Side-chain swaps in a minibinder against a bacterial BRCT domain-containing protein

The target is a bacterial BRCT domain-containing protein, and the sequence used may represent only part of it. Its binding site is a largely helical surface with a nonpolar centre and charged or polar margins.

Target sequence: MIFGLGIRHVGERTAQILAQHYKSMANLSRASKEDLERIFEIGPVVAESIYRFFSQDENRLVIEKLAQAKVNQEIREAARKSDRFQGKQFVLTGKLPGMTREEAAELIESHGGKVMATVTKKTDFVLAGEEPGAKLDQAKKLGINIMDEIAFRKMLEAP

Starting binder, 68 residues: DDDEEDEERARELFLALAEAFERSDDAEEFRREMERIFRRFGPRPSFLAYFLFYFAYYLFKMKIKQNQ

In silico complex, binder last:
């Protein structure tokens, strides 16, 4: 800990410096302790803390798992089942009784659709499960089509 | 014990931030999601928690700027 400065300030400044220097989580994860120590404003205690975190296999696996999931998603998109949802934007909200949110997203994407995090006027459908949150209210305000899982499955089954 | 607990909390935070980073297309959405995640991880965040939070934030700003 640096005397005279709070850990929030040190954390923010270090993050800014390293983001500019390394430009990605993967690049930082490969940095040696010596590389970190060469950076002028980064002291040896801070460098050791960051190096130790990213040198642990469990933390490196997080980066690798996310990179592999992105590649798998791109492969699944290339093996698209249909164009049924081509150009359609979906927002998921609530808990679906018969599938996970990940499974629903895969179904939408394999049929050419896009899953977005926020309801906008461009959203075509909101797929609402149990205990939906504020996204359902936004959809009602904007007049967005709202469906449940049963309706979604029927849409997939249609010729 | 305290070091192990802090490392486990930092890993949980890192996973949550990385997932939000990959799913978000909008800077304001990402900022709100990160703030929600960070509040769950403590009234007294460690240096690593602050570092990881801001590192993800600055990387996301760089990502959006390059995609314009």
């Amino acid at each position: 800990m640096i005397f005279g400065l709070g850990i929030r300030h040190v954390g923010e400044r270090t993050a800014q410096i390293l983001a500019q220097h390394y430009k990605s989580m993967a690049n930082l994860s490969r940095a040696s302790k010596e590389d970190l120590e060469r950076i002028f404003e980064i002291g040896p205690v801070v460098a050791e803390s960051i190096y130790r975190f990213f040198s642990q296999d469990e933390n490196r696996l997080v980066i690798e798992k996310l990179a592999q999931a992105k590649v798998n998603q791109e492969i699944r998109e290339a093996a698209r089942k249909s164009d049924r949802f081509q150009g359609k934007q979906f927002v998921l909200t609530g808990k679906l009784p018969g599938m996970t949110r990940e499974e629903a997203a895969e179904l939408i994407e394999s049929h050419g659709g896009k899953v977005m995090a926020t309801v906008t006027k461009k959203t075509d459908f909101v797929l609402a499960g149990e205990e939906p949150g504020a996204k359902l209210d936004q959809a009602k305000k904007l007049g967005i089509n709202i469906m449940d899982e049963i309706a979604f499955r029927k849409m997939l089954e249609a010729p | 014990d305290d070091d192990e607990e802090d490392e486990e909390r930092a890993r949980e935070l890192f996973l949550a931030l990385a997932e939000a980073f990959e799913r978000s297309d909008d800077a304001e959405e990402f900022r709100r999601e990160m703030e929600r995640i960070f509040r769950r991880f403590g009234p007294r965040p460690s240096f690593l928690a602050y570092f990881l939070f801001y590192f993800a934030y600055y990387l996301f700003k760089m990502k959006i700027k390059q995609n314009q």

At the outset, binder helix 3 lies along the target surface formed by Gly11, Ala15, Leu18, Met25 and Ile50, while helix 1 faces target Phe53, Val62 and Leu66. Nothing has been tested at the bench, and all structures and effects on binding are model predictions. Each round applies swaps to the incumbent, the best design so far, and is compared with it. Residues belong to the binder unless assigned to the target.

1. Leu48Tyr + Tyr50Asp ranks far worse. Tyr48 keeps the leucine's contact with target Phe53 and adds hydrogen bonds to target Arg52 and the backbone of target Ser49. Asp50, however, only grazes the target where the tyrosine rested against its Ile7 and Arg8, and Tyr54 loses its hydrogen bond to that arginine. The new polar contacts apparently cannot offset the lost ring, although either swap could be costly.

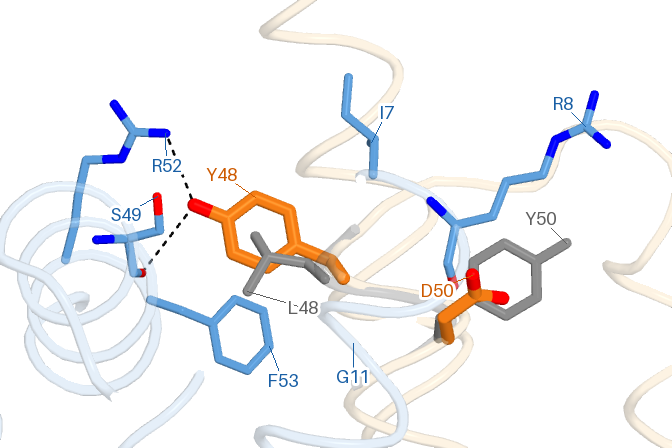
Leu48Tyr + Tyr50Asp near target Ile7, Arg8, Ser49, Arg52 and Phe53, with old side chains in gray, new ones in orange and target residues in blue. In every panel, a dashed line is a polar contact in that particular model; a bond that most other predictions lack is treated as absent in the text.

2. With Glu7Tyr + Leu59Gln, the modelled interaction gets much weaker. Tyr7 leans on target Arg52 but gives up the glutamate's salt bridge to it and hydrogen bond to target Gln56. Leu59 covers target Ala19, Lys23, Ser24 and Met25, whereas the more polar Gln59 retains only the serine. Either loss may matter.

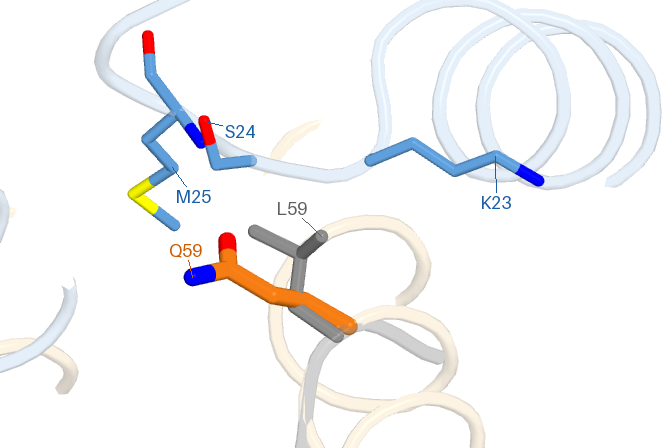
Leu59Gln beside target Lys23, Ser24 and Met25, with the old binder superposed on the new pose.

3. Phe51Leu + Phe55Glu is predicted to be strongly deleterious. The variant cannot be placed reliably on the target. In the incumbent, both rings contact target Ala15, Leu18 and Leu28, so shrinking one and replacing the other with a charge plausibly dismantles a shared hydrophobic core.

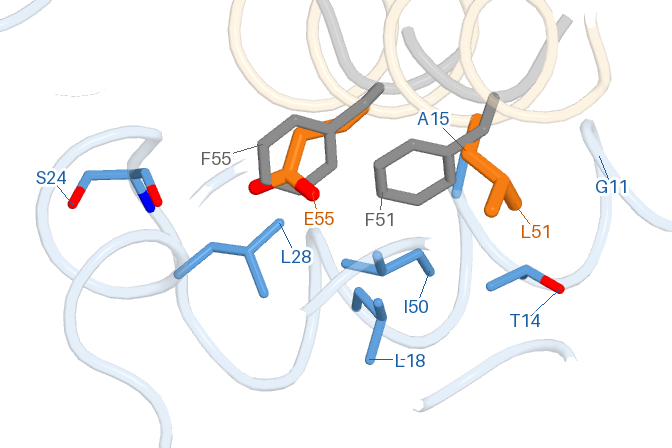
Phe51Leu + Phe55Glu overlaid on the earlier design's pose, near target Thr14, Ala15, Leu18, Leu28 and Ile50.

4. Glu8Arg + Ala56Leu gives a better predicted binder. Position 8 in helix 1 has no persistent target contact with either side chain. In helix 3, Ala56 scarcely reaches target Met25, while the longer leucine settles against it. This added nonpolar contact is the likelier explanation, though an indirect effect of the charge reversal is possible. Both swaps are carried forward in the new incumbent.

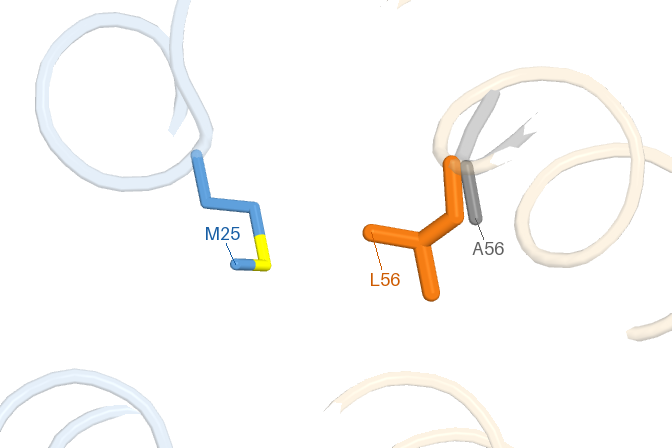
Ala56Leu next to target Met25.

5. Glu22Leu + Leu48Glu ranks far below the incumbent. Leu22 keeps the glutamate's contact with target Leu66 and extends to target Ala69. Glu48 abandons target Phe53, as does Ala10, and a salt bridge from Asp26 to target Lys122 disappears. A carboxylate is a poor partner for a phenyl face, so uncovering that ring probably outweighs the gain at position 22.

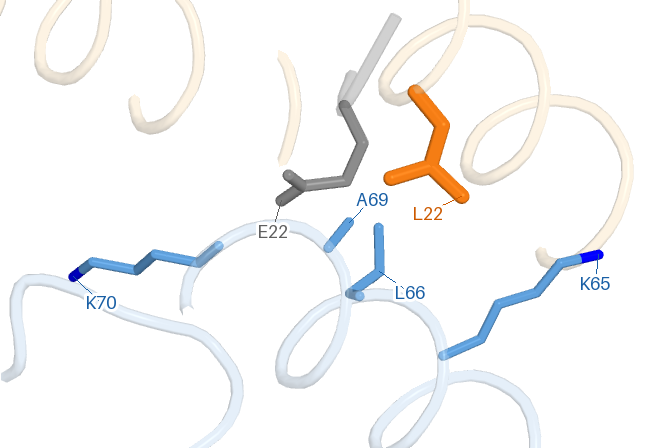
Glu22Leu alongside target Lys65, Leu66, Ala69 and Lys70.

6. Phe14Ile + Phe51Ile yields a much poorer predicted binder, with no dependable pose. In the incumbent, Phe14 projects from helix 1 among target Met25, Phe53, Phe54, Val62 and Ile63, and Phe51 spans from target Thr14 to Ile50. Isoleucine is still hydrophobic but is shorter and branches near the backbone, which suggests that shape matters at one or both sites.

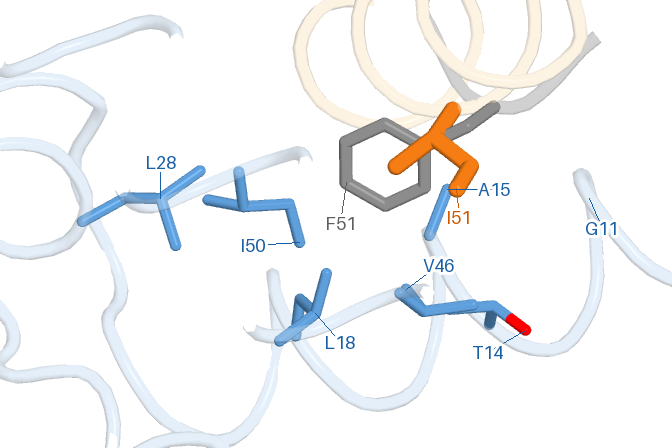
Phe51Ile among target Thr14, Ala15, Leu18, Leu28 and Ile50.

7. For Pro45Glu + Phe47Glu, the predicted effect is severely deleterious. Loop residue Pro45 only brushes target Ile7, so little direct contact is lost there. Phe47, by contrast, lies among target Val10, Gly11, Thr14, Val46, Ser49 and Ile50, and Glu47 keeps none of these contacts. Glu7 and Ala10 also lose target contacts. Vacating this mostly nonpolar pocket is the probable cause.

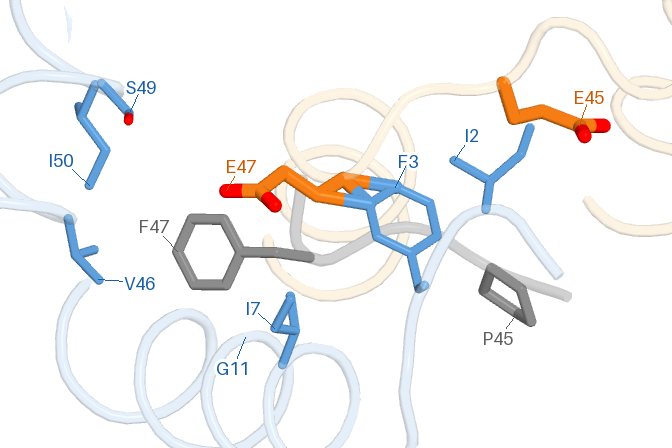
Pro45Glu + Phe47Glu near target Ile7, Gly11, Val46, Ser49 and Ile50.

8. Arg11Leu + Tyr58Phe ranks worse. Leu11 stays against target Glu58 and also meets target Asn59, but has no charge to complement the acid. Phe58 preserves the ring's contact with target Ala15 and Gln16, yet lacks the hydroxyl that bonds to target Glu12. The Asp26 salt bridge is lost too. Poorer polar pairing at the margins may explain the decline.

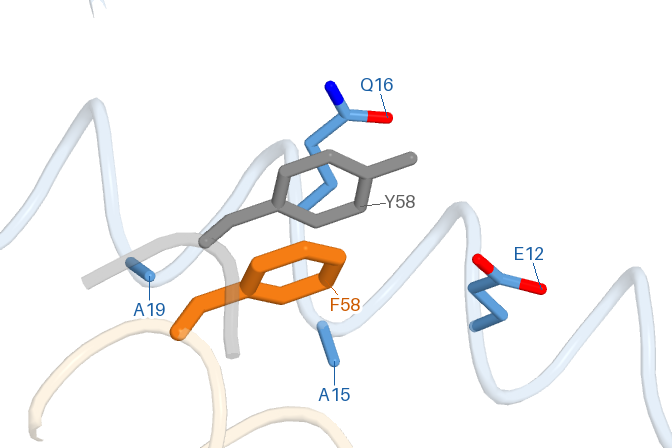
Tyr58Phe beside target Glu12, Ala15, Gln16 and Ala19.

9. Pro45Arg + Phe51Trp makes the modelled interaction far weaker, and no trustworthy arrangement of the complex emerges. Tryptophan keeps aromatic character but may be too bulky for the space between target Thr14, Leu18 and Ile50. Replacing the loop proline could also disturb the start of helix 3.

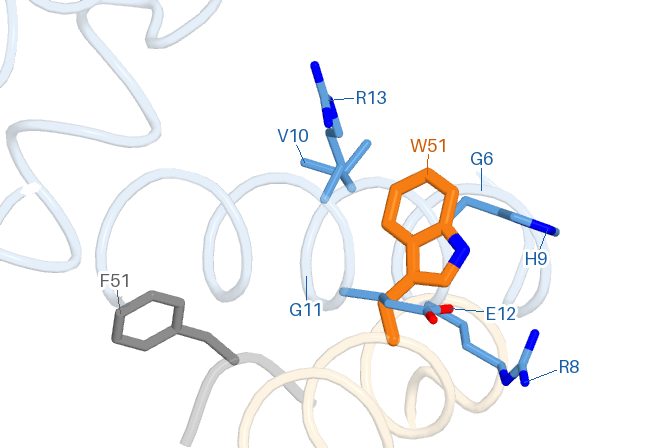
Phe51Trp superposed on the earlier design's pose, near target Arg8, Val10, Gly11 and Glu12.

10. Phe14Leu + Met62Gln is a poorer predicted binder. Leu14 still reaches target Phe53 and Val62 but falls short of target Met25, Phe54 and Ile63. Gln62 trades the methionine's contacts with target Ala19 and Lys23 for a hydrogen bond to that alanine's backbone. Both swaps reduce nonpolar coverage, and leucine appears to fill the Phe14 pocket only partly.

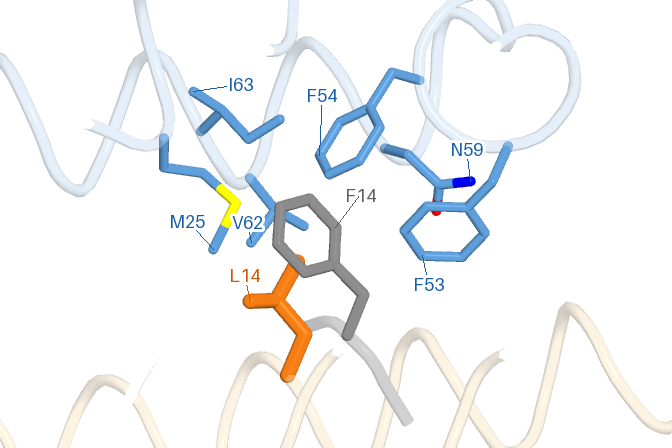
Phe14Leu amid target Met25, Phe53, Phe54, Val62 and Ile63.

11. Glu7Arg + Arg11Gln is predicted to be neutral, and the incumbent stands. Arg7 replaces the salt bridge to target Arg52 with a close approach of like charges, while Gln11 lies against target Glu58 and Asn59. Unless the swaps offset each other, these charge pairings contribute little, perhaps because water screens them. This points to Leu59Gln as the larger problem in round 2.

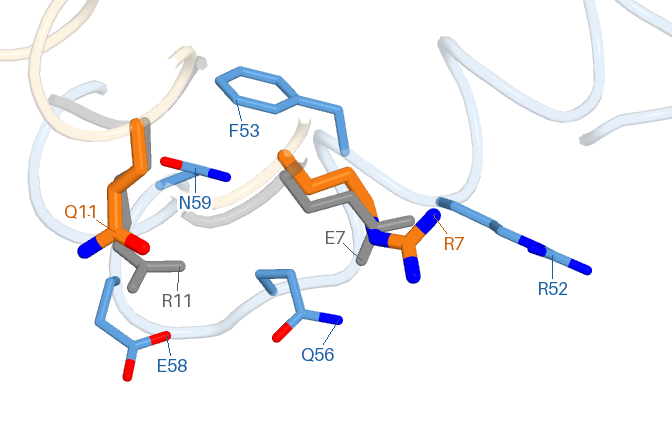
Glu7Arg + Arg11Gln facing target Arg52, Gln56, Glu58 and Asn59.

12. Phe51Val + Tyr54His ranks much worse. The binder's placement becomes uncertain, so the new contacts cannot be read. Valine has far less reach than Phe51, and histidine may not reproduce the hydrogen bond from Tyr54 to target Arg8. Smaller and larger residues at position 51 have now both accompanied loss of the pose, suggesting a close fit for phenylalanine.

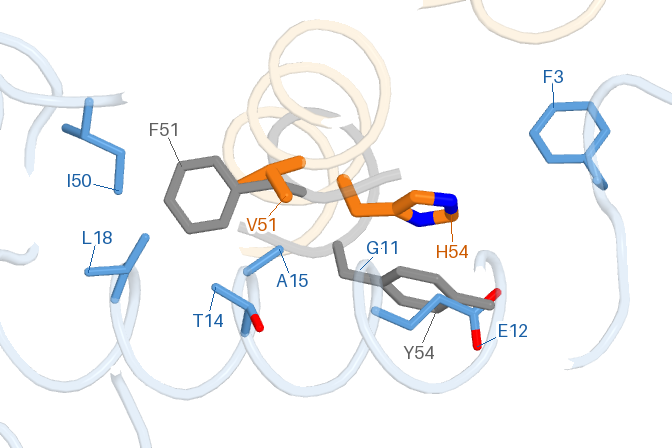
Phe51Val + Tyr54His near target Glu12, Thr14, Ala15, Leu18 and Ile50.

13. Under Phe14Met + Leu59Gln, the modelled interaction weakens sharply. The binder shifts, leaving Met14 only skimming target Phe53, Val62 and Leu66, and Gln59 in marginal contact around target Lys23 to Met25. Glu22 and Met62 also lose contacts. A flexible methionine may not replace a broad ring, but Leu59Gln, shared with round 2, could account for much of the drop.

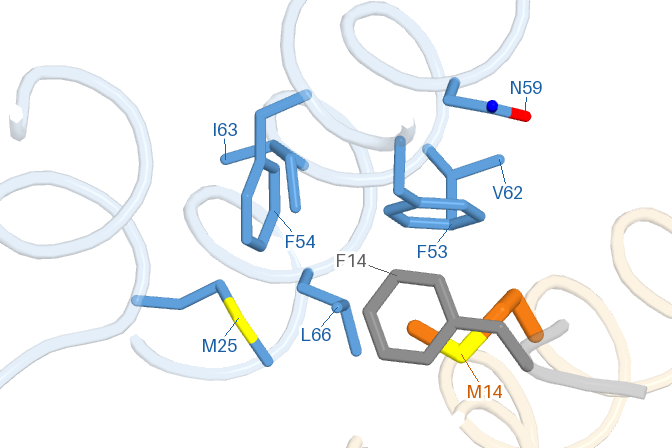
Phe14Met among target Met25, Phe53, Phe54, Val62 and Leu66.

14. Phe47His + Phe55Leu is predicted to be highly deleterious. His47, like Glu47 earlier, loses the phenylalanine's pocket contacts and merely grazes target Ile7, so a polar ring seems an inadequate substitute. Leu55 holds target Met25 and Leu28 but no longer reaches target Ala15, Leu18 or Ala19. Both swaps thin out the nonpolar interface.

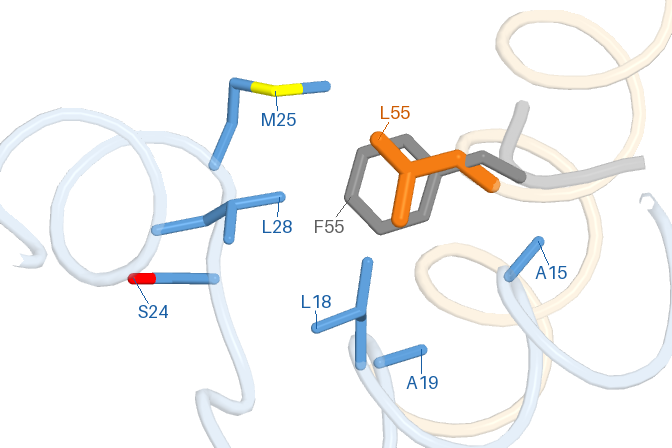
Phe55Leu beside target Ala15, Leu18, Ala19, Met25 and Leu28.

15. Leu15Ala + Tyr58Glu produces a far poorer predicted binder. Ala15 loses the leucine's contact with target Val62. Glu58 touches target Gln16 and Ala19 but forfeits the hydrogen bond to target Glu12, which its negative charge may repel. The pose moves, and Glu7, Ala10 and Arg11 in helix 1 lose contacts as well.

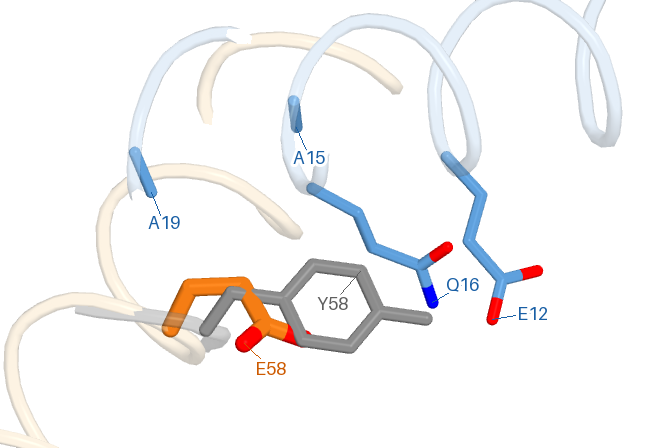
Tyr58Glu near target Glu12, Ala15, Gln16 and Ala19.

16. Leu15Pro + Ser24Tyr ranks better. Pro15 keeps the contact with target Val62, although proline usually strains a helix. In the following loop, Tyr24 reaches target Thr118, whereas the serine has no lasting partner. Arg11 gains a hydrogen bond to target Gln56, and Phe14 now meets target Asn59. A wider footprint or a small adjustment of helix 1 could explain the gain, and both swaps join the incumbent.

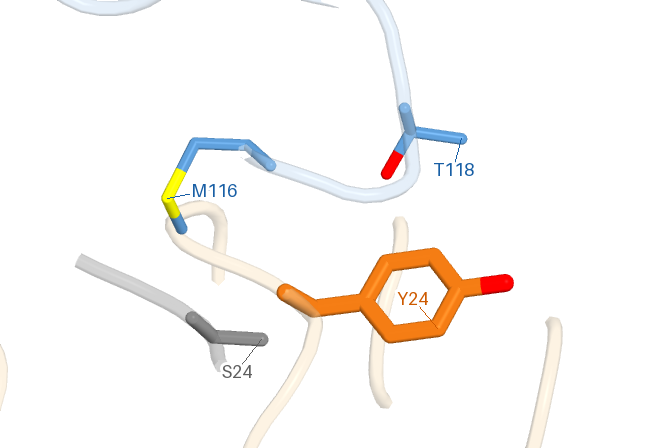
Ser24Tyr next to target Met116 and Thr118.

17. Arg11Asn + Tyr58Ala ranks far worse, and the complex has no reliable pose. Asn11 cannot form the arginine's salt bridge to target Glu58, while Ala58 lacks both the ring that covers target Ala15 and Gln16 and the hydroxyl that bonds to target Glu12. Since Gln11 is tolerated in round 11, losing the tyrosine is the more likely cause.

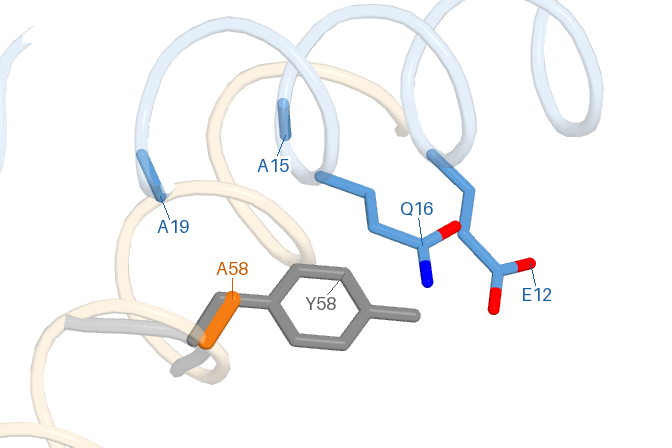
Tyr58Ala overlaid on the earlier design's pose, beside target Glu12, Ala15, Gln16 and Ala19.

The best design overall is that of round 16, which carries Glu8Arg + Leu15Pro + Ser24Tyr + Ala56Leu. It ranks better than the start, and its interface is modelled with confidence. Alongside the Tyr24 contact, Arg23 forms a backbone hydrogen bond with target Ala117, and Asp25 a hydrogen bond with target Gln89.

Final binder: DDDEEDERRARELFPALAEAFERYDDAEEFRREMERIFRRFGPRPSFLAYFLFYFLYYLFKMKIKQNQ

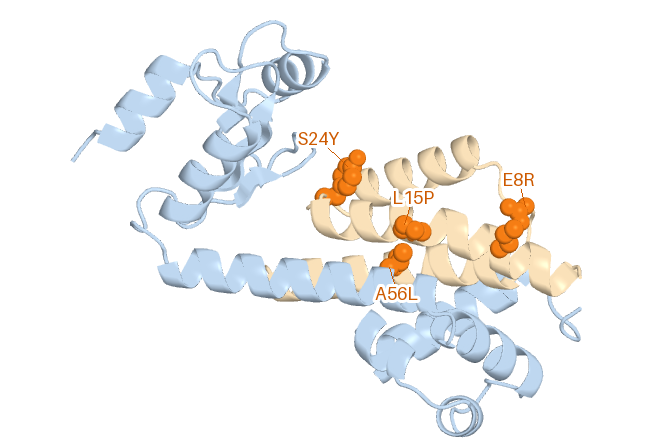
The final complex, with the target in pale blue, the binder in pale orange and side chains that differ from the start as orange spheres.

Because every round pairs swaps, the preferences at single positions are inferences. The predictions favor a core of phenylalanines: Phe14 against target Phe53, Phe54 and Val62, Phe47 by target Val10 and Val46, and Phe51 and Phe55 over target Leu18 and Leu28. Around these, they favor leucines, with Leu48 on target Phe53 and Leu56 and Leu59 on target Met25. Tyrosine suits positions 50, 54 and 58 along the target's Ile7 to Gln16 edge, where rings supply surface and the hydroxyls of Tyr54 and Tyr58 can bond to target Arg8 and Glu12.

The charge pairings at positions 7 and 11 appear more negotiable, and a loop tyrosine reaching target Thr118 may be a useful extension. The predictions argue against charged or polar residues on the nonpolar centre, against smaller substitutes for the core rings or a bulkier one at position 51, and against trading well-fitted hydrophobic contact for an extra hydrogen bond.